A tyrosine stands on a helix of the target, an EthD family reductase from Chloroflexota, near a hydrophobic pocket bordered by charged side chains. The binder is a nanobody.

Target: MIKFMVMFRQPENAERFENTYQDFLALVERIPDIRRRQVVHGTGSPGGAPMYYRILEIYFDSQDIMEESLKSDAGQEAGAELYRLPKDSFELLYGDVYEEDGGSTPTAEPADAPAESSAEPAEEAQAGAVKASSAD

Starting binder: EVQLVESGGGLVQPGGSLRLSCTASGMIASIQGMGWYRQAPGNQRELAATIFSRGGINYADSVKGRFTISRDKNTVYLQMNSLKPEDTAVYYCHLVTASFLDGEKIYWGQGTQVTVSS

The two are predicted to dock like this:
């Protein structure tokens, strides 16, 4: 799984940024094959105001899918809208996503983990969730 | 590949006029702006005029009121009136594009010579 990140720095005018950001998001919503989107609102950092005001995270199943999706007409429109913002007001990054357990000792957990460990007839569901039914 | 093809340069007398054109071709991402830079012998390349896709036009002070930039799709024009010997330079077409994958890209034409001589 791959993640494309748009990291917005603190805007000089928050209201103007929010209006532009909403127009940008409307175009992002039209990009094909997005697995999911997350938005981080910077609320603080140790020692003061956070460097990033907002982070948009866009997930794709693979780099090839991401590249095709971002080259689409919808992807091109969204990219053009992004670059209407001041040049030094955002940063772009993409990279592989590896999901790891939260703590040093994982607890036994329900099957509602992230989508890639779904209750698909594949593994967890077959491992006996359904068959162990009522008796267990 | 993106390519820029300039035309319209030449030799003209002082007070004369020329019109430059530049067409961008190839696989072009979203155009952010187009324009013209110029370079006289022994000098650095300097802005003459730029036109932004969201609107807005910027002229160098030395050409304001004499040069007019305009754009039609992938073609940019520079109408140069009341030409002076100090306008003698190679004029370079300038294209800025932007996209998610490629970021901001800057492209230059091969240059077209403008010579203003009596």
């Amino acid at each position: 799984m791959i993640k494309f990140m748009v990291m917005f720095r603190q805007p000089e005018n928050a209201e103007r940024f929010e209006n532009t950001y909403q127009d940008f998001l409307a175009l992002v919503e039209r990009i094909p094959d997005i697995r999911r989107r997350q938005v981080v609102h910077g609320t603080g950092s140790p020692g003061g105001a956070p460097m990033y005001y907002r982070i948009l995270e866009i997930y794709f199943d693979s780099q090839d899918i991401m590249e095709e999706s971002l080259k689409s007409d919808a992807g091109q429109e969204a990219g053009a809208e992004l670059y209407r913002l001041p040049k030094d007001s955002f940063e772009l990054l993409y990279g592989d996503v590896y999901e790891e357990d939260g703590g040093s000792t994982p607890t036994a957990e329900p099957a509602d983990a992230p989508a890639e460990s779904s209750a698909e007839p594949a593994e967890e569901a077959q491992a006996g969730a359904v068959k162990a039914s009522s008796a267990d | 590949e993106v390519q820029l093809v300039e035309s319209g340069g030449g030799l003209v007398q002082p007070g004369g006029s020329l019109r430059l054109s530049c067409t961008a071709s190839g696989m072009i991402a979203s155009i952010q702006g187009m324009g013209w830079y110029r370079q006289a012998p022994g000098n650095q390349r300097e802005l003459a005029a730029t036109i932004f896709s969201r609107g807005g036009i910027n002229y160098a002070d030395s050409v304001k009121g004499r040069f007019t930039i305009s754009r039609d799709k992938n073609t940019v024009y520079l109408q140069m009136n009341s030409l002076k010997p100090e306008d003698t330079a190679v004029y370079y077409c300038h294209l800025v594009t932007a996209s998610f994958l490629d970021g901001e890209k800057i492209y230059w034409g091969q240059g077209t010579q403008v010579t203003v001589s009596s």

Every structure and change in binding here is computed, and none is measured. Numbering is sequential along each chain and follows no antibody scheme.

The target's tyrosine is Tyr83, and the pocket is lined by its Phe4, Phe24, Leu70, Ala78, Gly79 and Leu82. Replacements are always in the binder, and the residues they touch are the target's. Each step is compared with the running best, initially the starting binder.

## Step 1: Leu101Val + Gly103Leu

In CDR3, Leu101 rests against the target's Glu67, Leu70 and Lys71, while Gly103 grazes Tyr83. What happens if one shrinks and the other grows?

Prediction: The variant ranks far worse, with no reliable placement on the target. Valine may lack the reach, or leucine may crowd a turn that needs glycine.

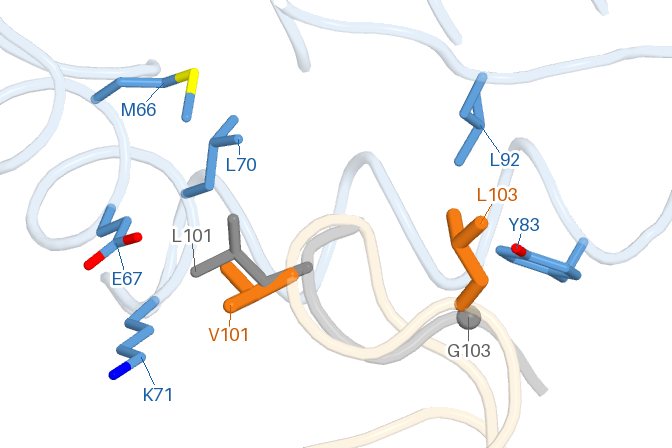
Leu101Val + Gly103Leu near the target's Leu70, Lys71 and Tyr83, with old side chains gray, new ones orange and target residues blue. In every panel, a dashed line is a polar contact in that particular model; the description keeps to bonds found in a majority of the models.

## Step 2: Ser30Ala + Ser99Thr

Ser30 in CDR1 brushes Gln76 and Ala80, and Ser99 in CDR3 brushes Gln76 and Tyr83. Do such modest changes matter?

Prediction: The modelled interface improves, and this becomes the running best. Ala30 and the binder's unchanged Ala29 now sit against Gln76, while Thr99 only grazes Tyr83. CDR1 may fit the helix more closely, though either replacement could be responsible.

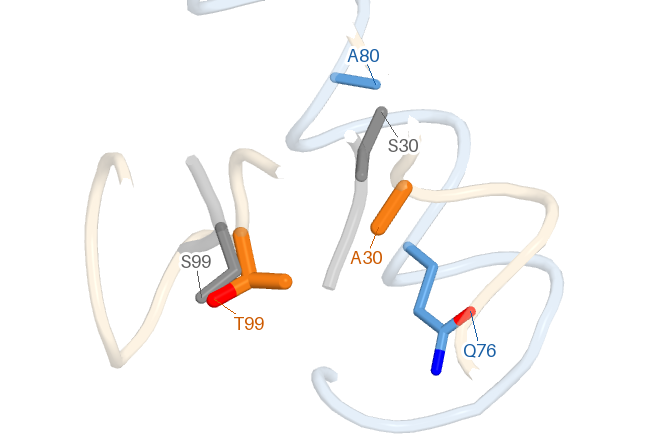
Ser30Ala + Ser99Thr with the target's Gln76 and Ala80.

## Step 3: Ile28Leu + Ala29Ile + Thr99Gly

Ile28 skims Gln76, Ala29 leans on it, and Thr99 skims Tyr83. How does shifting bulk from CDR3 to CDR1 fare?

Prediction: This design is predicted to bind more weakly. Leu28 and Ile29 keep their predecessors' contacts, and Gly99 brushes Gln76 and Tyr83. The contacts do not explain the decline, though glycine may loosen the loop.

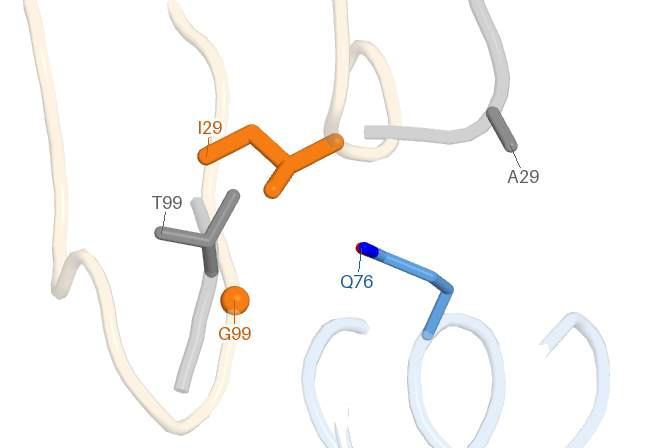
Ala29Ile and Thr99Gly near the target's Gln76, with the old binder laid onto the new pose.

## Step 4: Ala30Ser + Gly103His

Ala30 lies against Gln76, and Gly103 just reaches Tyr83. What do a restored serine and a new ring do?

Prediction: The pair is predicted to be very harmful, leaving no dependable pose. The starting binder docks with Ser30, so histidine is the likelier cause, perhaps through crowding near Tyr83.

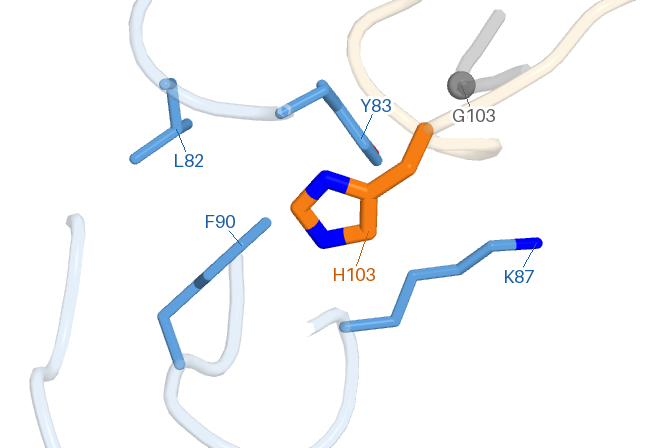
Gly103His near the target's Leu82, Tyr83 and Lys87, with the variant laid onto the earlier pose.

## Step 5: Met27Thr + Arg54Tyr + Thr99Tyr

Met27 grazes Gln76, and Thr99 grazes Tyr83. Arg54 in CDR2 forms a salt bridge with Glu81 but also lies against the like-charged Arg84. How does the site respond to a threonine and two tyrosines?

Prediction: The design ranks much worse and finds no convincing position. Tyr99 may be too large for its place in CDR3, but changes in three loops cannot be disentangled.

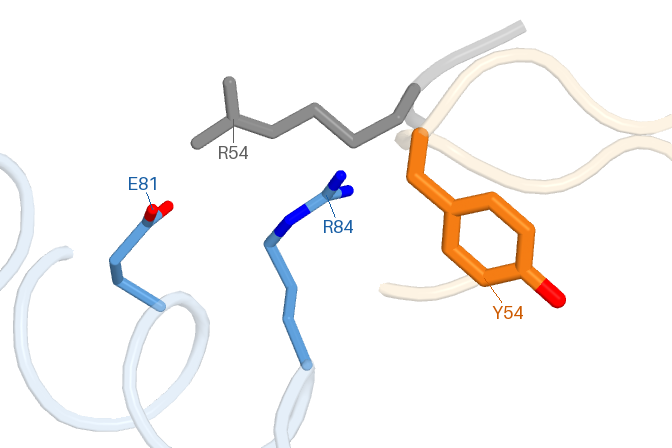
Arg54Tyr near the target's Glu81 and Arg84, with the variant laid onto the earlier pose.

## Step 6: Ile28Tyr + Ala29Ser + Arg54Gly

Ile28 and Ala29 meet Gln76, the former only lightly, and Arg54 lies by Glu81 and Arg84. What follows from altering CDR1 and removing the arginine side chain?

Prediction: The modelled interface deteriorates. Ser29 reaches both Gln76 and Glu77, but Tyr28 and Gly54 make no lasting contact. Losing the salt bridge and packing at position 54 may outweigh any relief from repulsion.

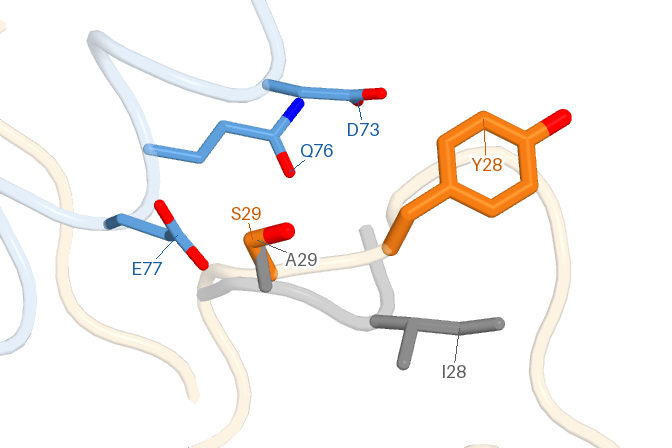
Ala29Ser and Ile28Tyr with the target's Asp73, Gln76 and Glu77.

## Step 7: Arg54Tyr + Leu101Arg

Arg54 pairs with Glu81 beside Arg84, and Leu101 covers Glu67, Leu70 and Lys71. What if the positive charge moves from CDR2 to CDR3?

Prediction: Binding is predicted to be far weaker, with no trustworthy pose. Arginine might pair with Glu67, but it would also put charge beside the target's Leu70 and Lys71. That is a plausible cause, although it is not tested alone.

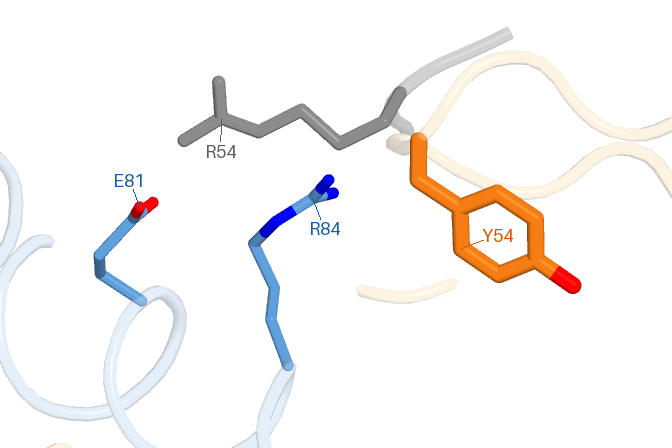
Arg54Tyr beside the target's Glu81 and Arg84, with the variant laid onto the earlier pose.

## Step 8: Gln32Ile + Glu104Pro

Gln32 in CDR1 touches Ala80 and hydrogen-bonds to its backbone. Glu104 in CDR3 rests on Tyr83 and forms a salt bridge with Lys87. What comes of making both nonpolar?

Prediction: The design is predicted to bind more tightly and becomes the running best. Both polar links go, but Ile32 stays against Ala80 and Pro104 against Tyr83. The binder's Ala98 gains a backbone-to-backbone hydrogen bond with Ala80. Proline may steady CDR3, and isoleucine may leave that backbone free for a new partner.

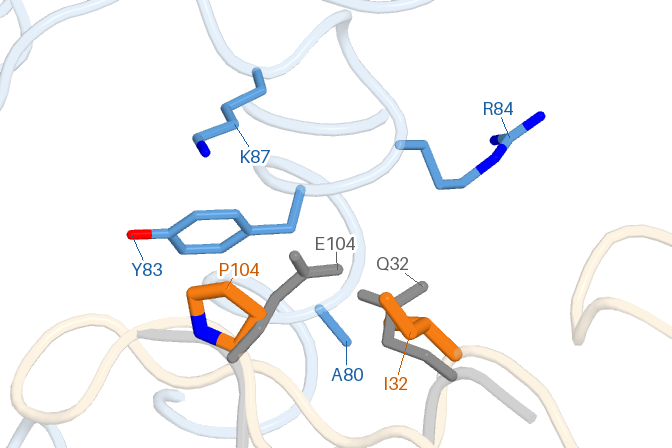
Gln32Ile + Glu104Pro with the target's Ala80, Tyr83, Arg84 and Lys87.

## Step 9: Arg54Ser + Ala98Met + Phe100Trp

Arg54 meets Glu81 and Arg84, Ala98 bonds to Ala80 and abuts Tyr83, and Phe100 occupies the pocket. How does a bulkier CDR3 fare alongside a smaller CDR2 residue?

Prediction: The variant ranks far worse and cannot be placed with confidence. Tryptophan may overfill the pocket, methionine may push the backbones apart, and serine probably gives up the arginine's contacts.

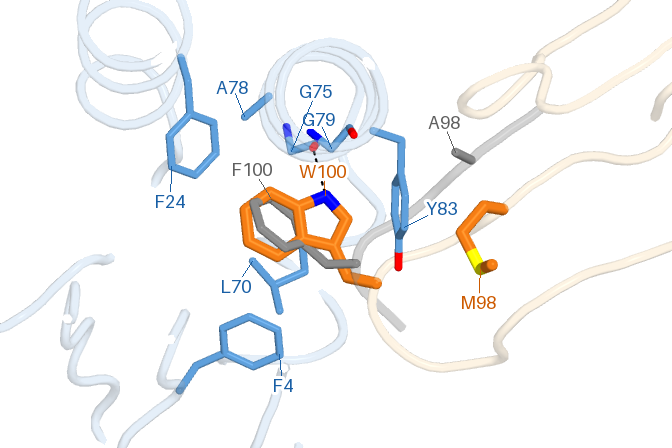
Phe100Trp and Ala98Met with the target's Phe4, Phe24, Leu70 and Tyr83.

## Step 10: Leu101Arg + Gly103Arg

Leu101 lies on Glu67, Leu70 and Lys71, and Gly103 skirts Tyr83. With acidic residues nearby, what do two arginines bring?

Prediction: The modelled interface deteriorates sharply, and no reliable pose remains. Any attraction seems insufficient to repay the lost leucine packing or the bulk added at the glycine.

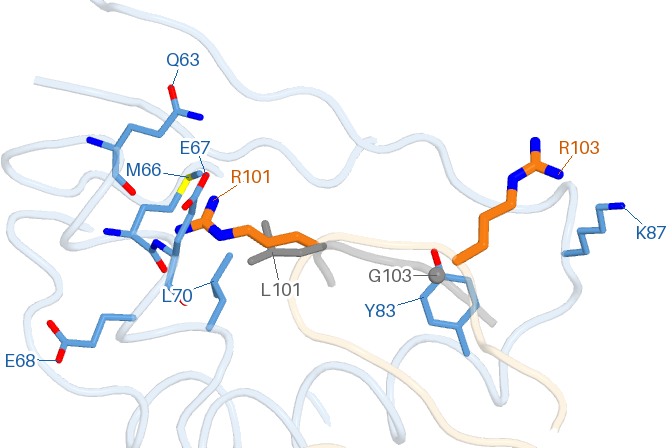
Leu101Arg + Gly103Arg near the target's Glu67, Leu70 and Tyr83, with the variant laid onto the earlier pose.

## Step 11: Ile31Leu + Ala98Ser

The binder's Ile31 brushes Ala80, while Ala98 bonds to Ala80 and sits against Tyr83. How much can an isomer and a hydroxyl change?

Prediction: These replacements are predicted to be very harmful, and the docking becomes uncertain. A hydroxyl may be hard to bury beside Tyr83, or leucine may reshape CDR1.

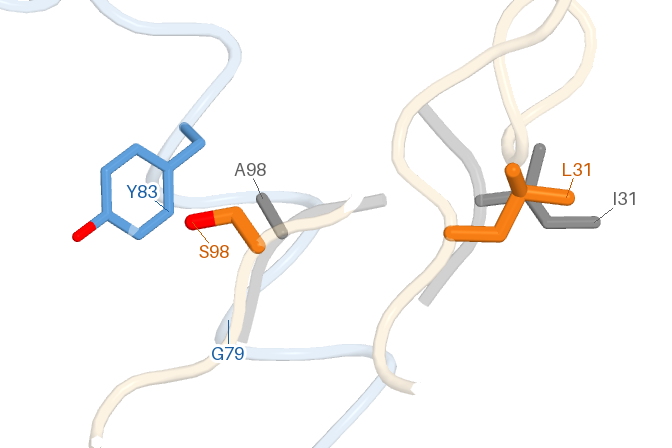
Ala98Ser and Ile31Leu with the target's Gly79 and Tyr83.

## Step 12: Asn58Lys + Asp102Glu

Neither Asn58 in CDR2 nor Asp102 in CDR3 touches the target consistently. Does changing them register?

Prediction: The pair is predicted to be harmless, ranking about level, and the running best stays. The binder's Ala29 picks up Glu77, but both new side chains remain out of steady contact, which probably explains the indifference.

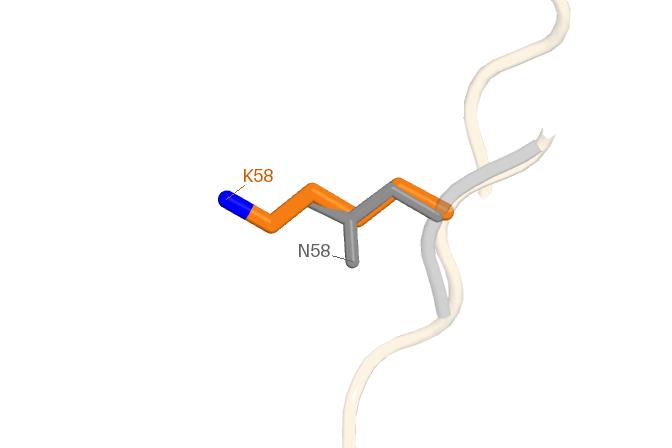
Asn58Lys, with no target residue close enough to draw.

## Step 13: Ile28Leu + Leu101Ile

Ile28 skims Gln76, and Leu101 spans Glu67, Leu70 and Lys71. Are leucine and isoleucine interchangeable here?

Prediction: The design is predicted to bind much more weakly. Leu28 still skims Gln76, but Ile101 loses Lys71, and the binder's Ala98 loses its backbone bond to Ala80. Branching nearer the backbone may shift CDR3, though Leu28, also present in step 3, could contribute.

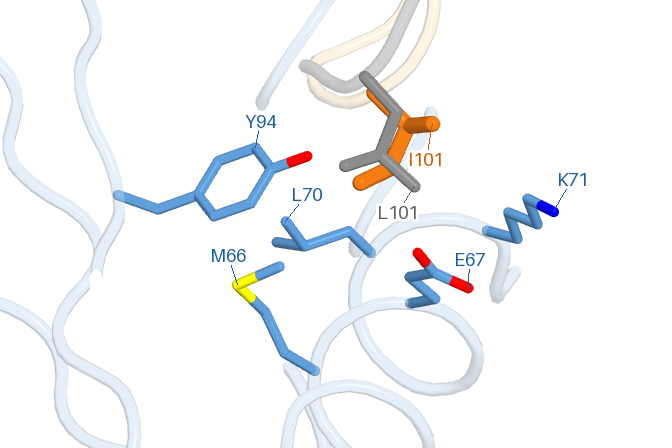
Leu101Ile with the target's Glu67, Leu70 and Lys71.

## Step 14: Ala30Tyr + Phe100Tyr

Ala30 rests on Gln76, and Phe100 reaches into the pocket toward Phe4 and Phe24. What does tyrosine do in each place?

Prediction: The variant ranks far worse, with no credible pose. The pocket may offer a buried hydroxyl no partner, and a ring at position 30 may crowd the helix.

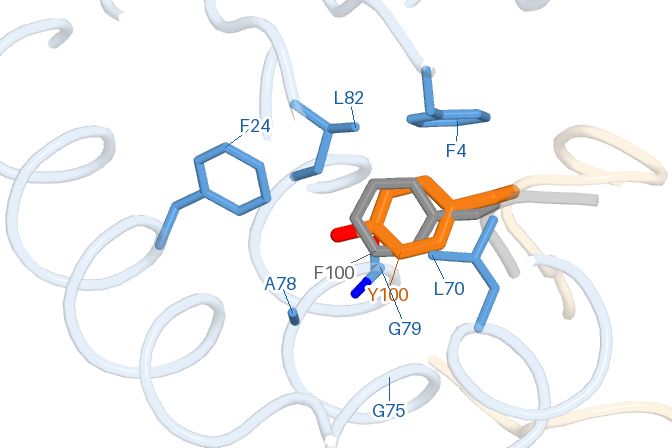
Phe100Tyr with the target's Phe4, Phe24, Leu70 and Leu82.

## Step 15: Ile31Ala + Phe52Thr + Arg54Tyr

The binder's Ile31 grazes Ala80, Phe52 has no regular partner, and Arg54 lies by Glu81 and Arg84. How does tyrosine fare with two smaller neighbours?

Prediction: The modelled interface improves, giving a new running best. Ala31 still grazes Ala80, and Thr52 makes no steady contact. Tyr54 hydrogen-bonds to Glu81 and lies against Arg84, plausibly keeping both partners without the repulsion. Steps 5 and 7 may therefore suffer from their other replacements, or Tyr54 may need the room made here.

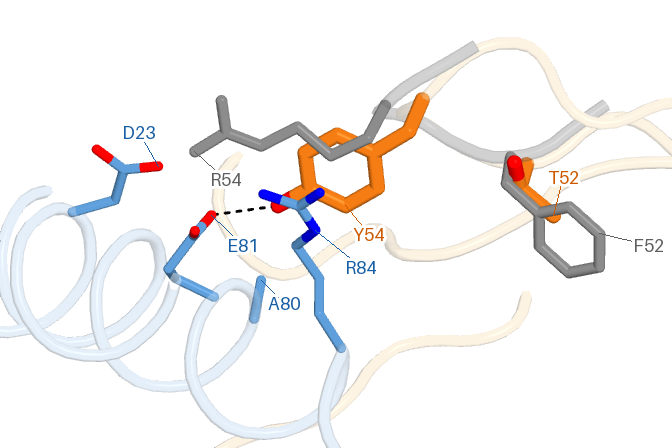
Arg54Tyr and Phe52Thr with the target's Ala80, Glu81 and Arg84.

## Step 16: Phe100His + Leu101Ile

Phe100 fills the pocket, and Leu101 lies along Glu67, Leu70 and Lys71. What follows from a smaller, polar ring and a different branch point?

Prediction: The design ranks much worse and has no dependable pose. Histidine probably suits the oily pocket poorly, and Ile101 already accompanies a large decline in step 13.

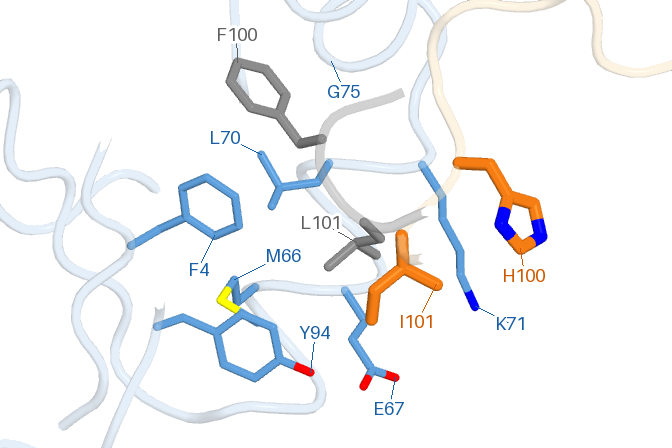
Phe100His + Leu101Ile near the target's Phe4, Leu70 and Lys71, with the variant laid onto the earlier pose.

## What the target wants

The best design overall comes from step 15 and carries Ser30Ala + Ile31Ala + Gln32Ile + Phe52Thr + Arg54Tyr + Ser99Thr + Glu104Pro. It ranks far better than the start, with a moderately confident predicted interface.

Final binder: EVQLVESGGGLVQPGGSLRLSCTASGMIAAAIGMGWYRQAPGNQRELAATITSYGGINYADSVKGRFTISRDKNTVYLQMNSLKPEDTAVYYCHLVTATFLDGPKIYWGQGTQVTVSS

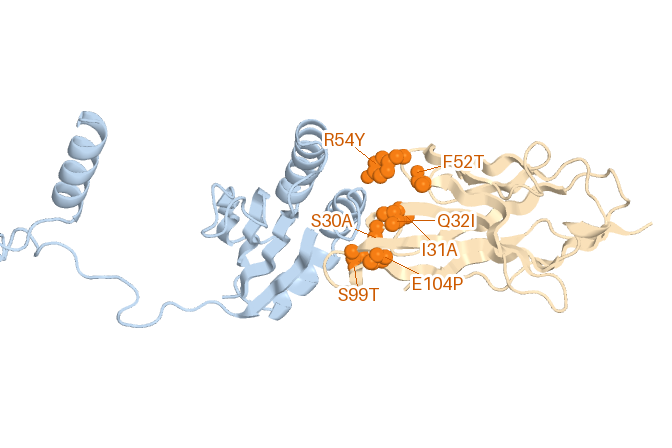
The final complex, with the target pale blue, the binder pale orange and side chains that differ from the start as orange spheres.

The predictions favor an interface anchored by CDR3, with Phe100 in the hydrophobic pocket and Leu101 across the target's Glu67, Leu70 and Lys71. A small Ala98 bonds to the backbone of the target's Ala80 and joins Pro104 against its Tyr83. In CDR1, they favor compact Ala29 and Ala30 against the target's Gln76, and nonpolar Ile32 on its Ala80. In CDR2, a neutral aromatic hydrogen-bond donor, Tyr54, suits the target's Glu81 and Arg84.

Since every replacement arrives in company, the cautions are inferences. The predictions argue against larger or more polar residues at binder positions 98 and 100, charge or branching near the backbone at 101, and bulk in place of Gly103.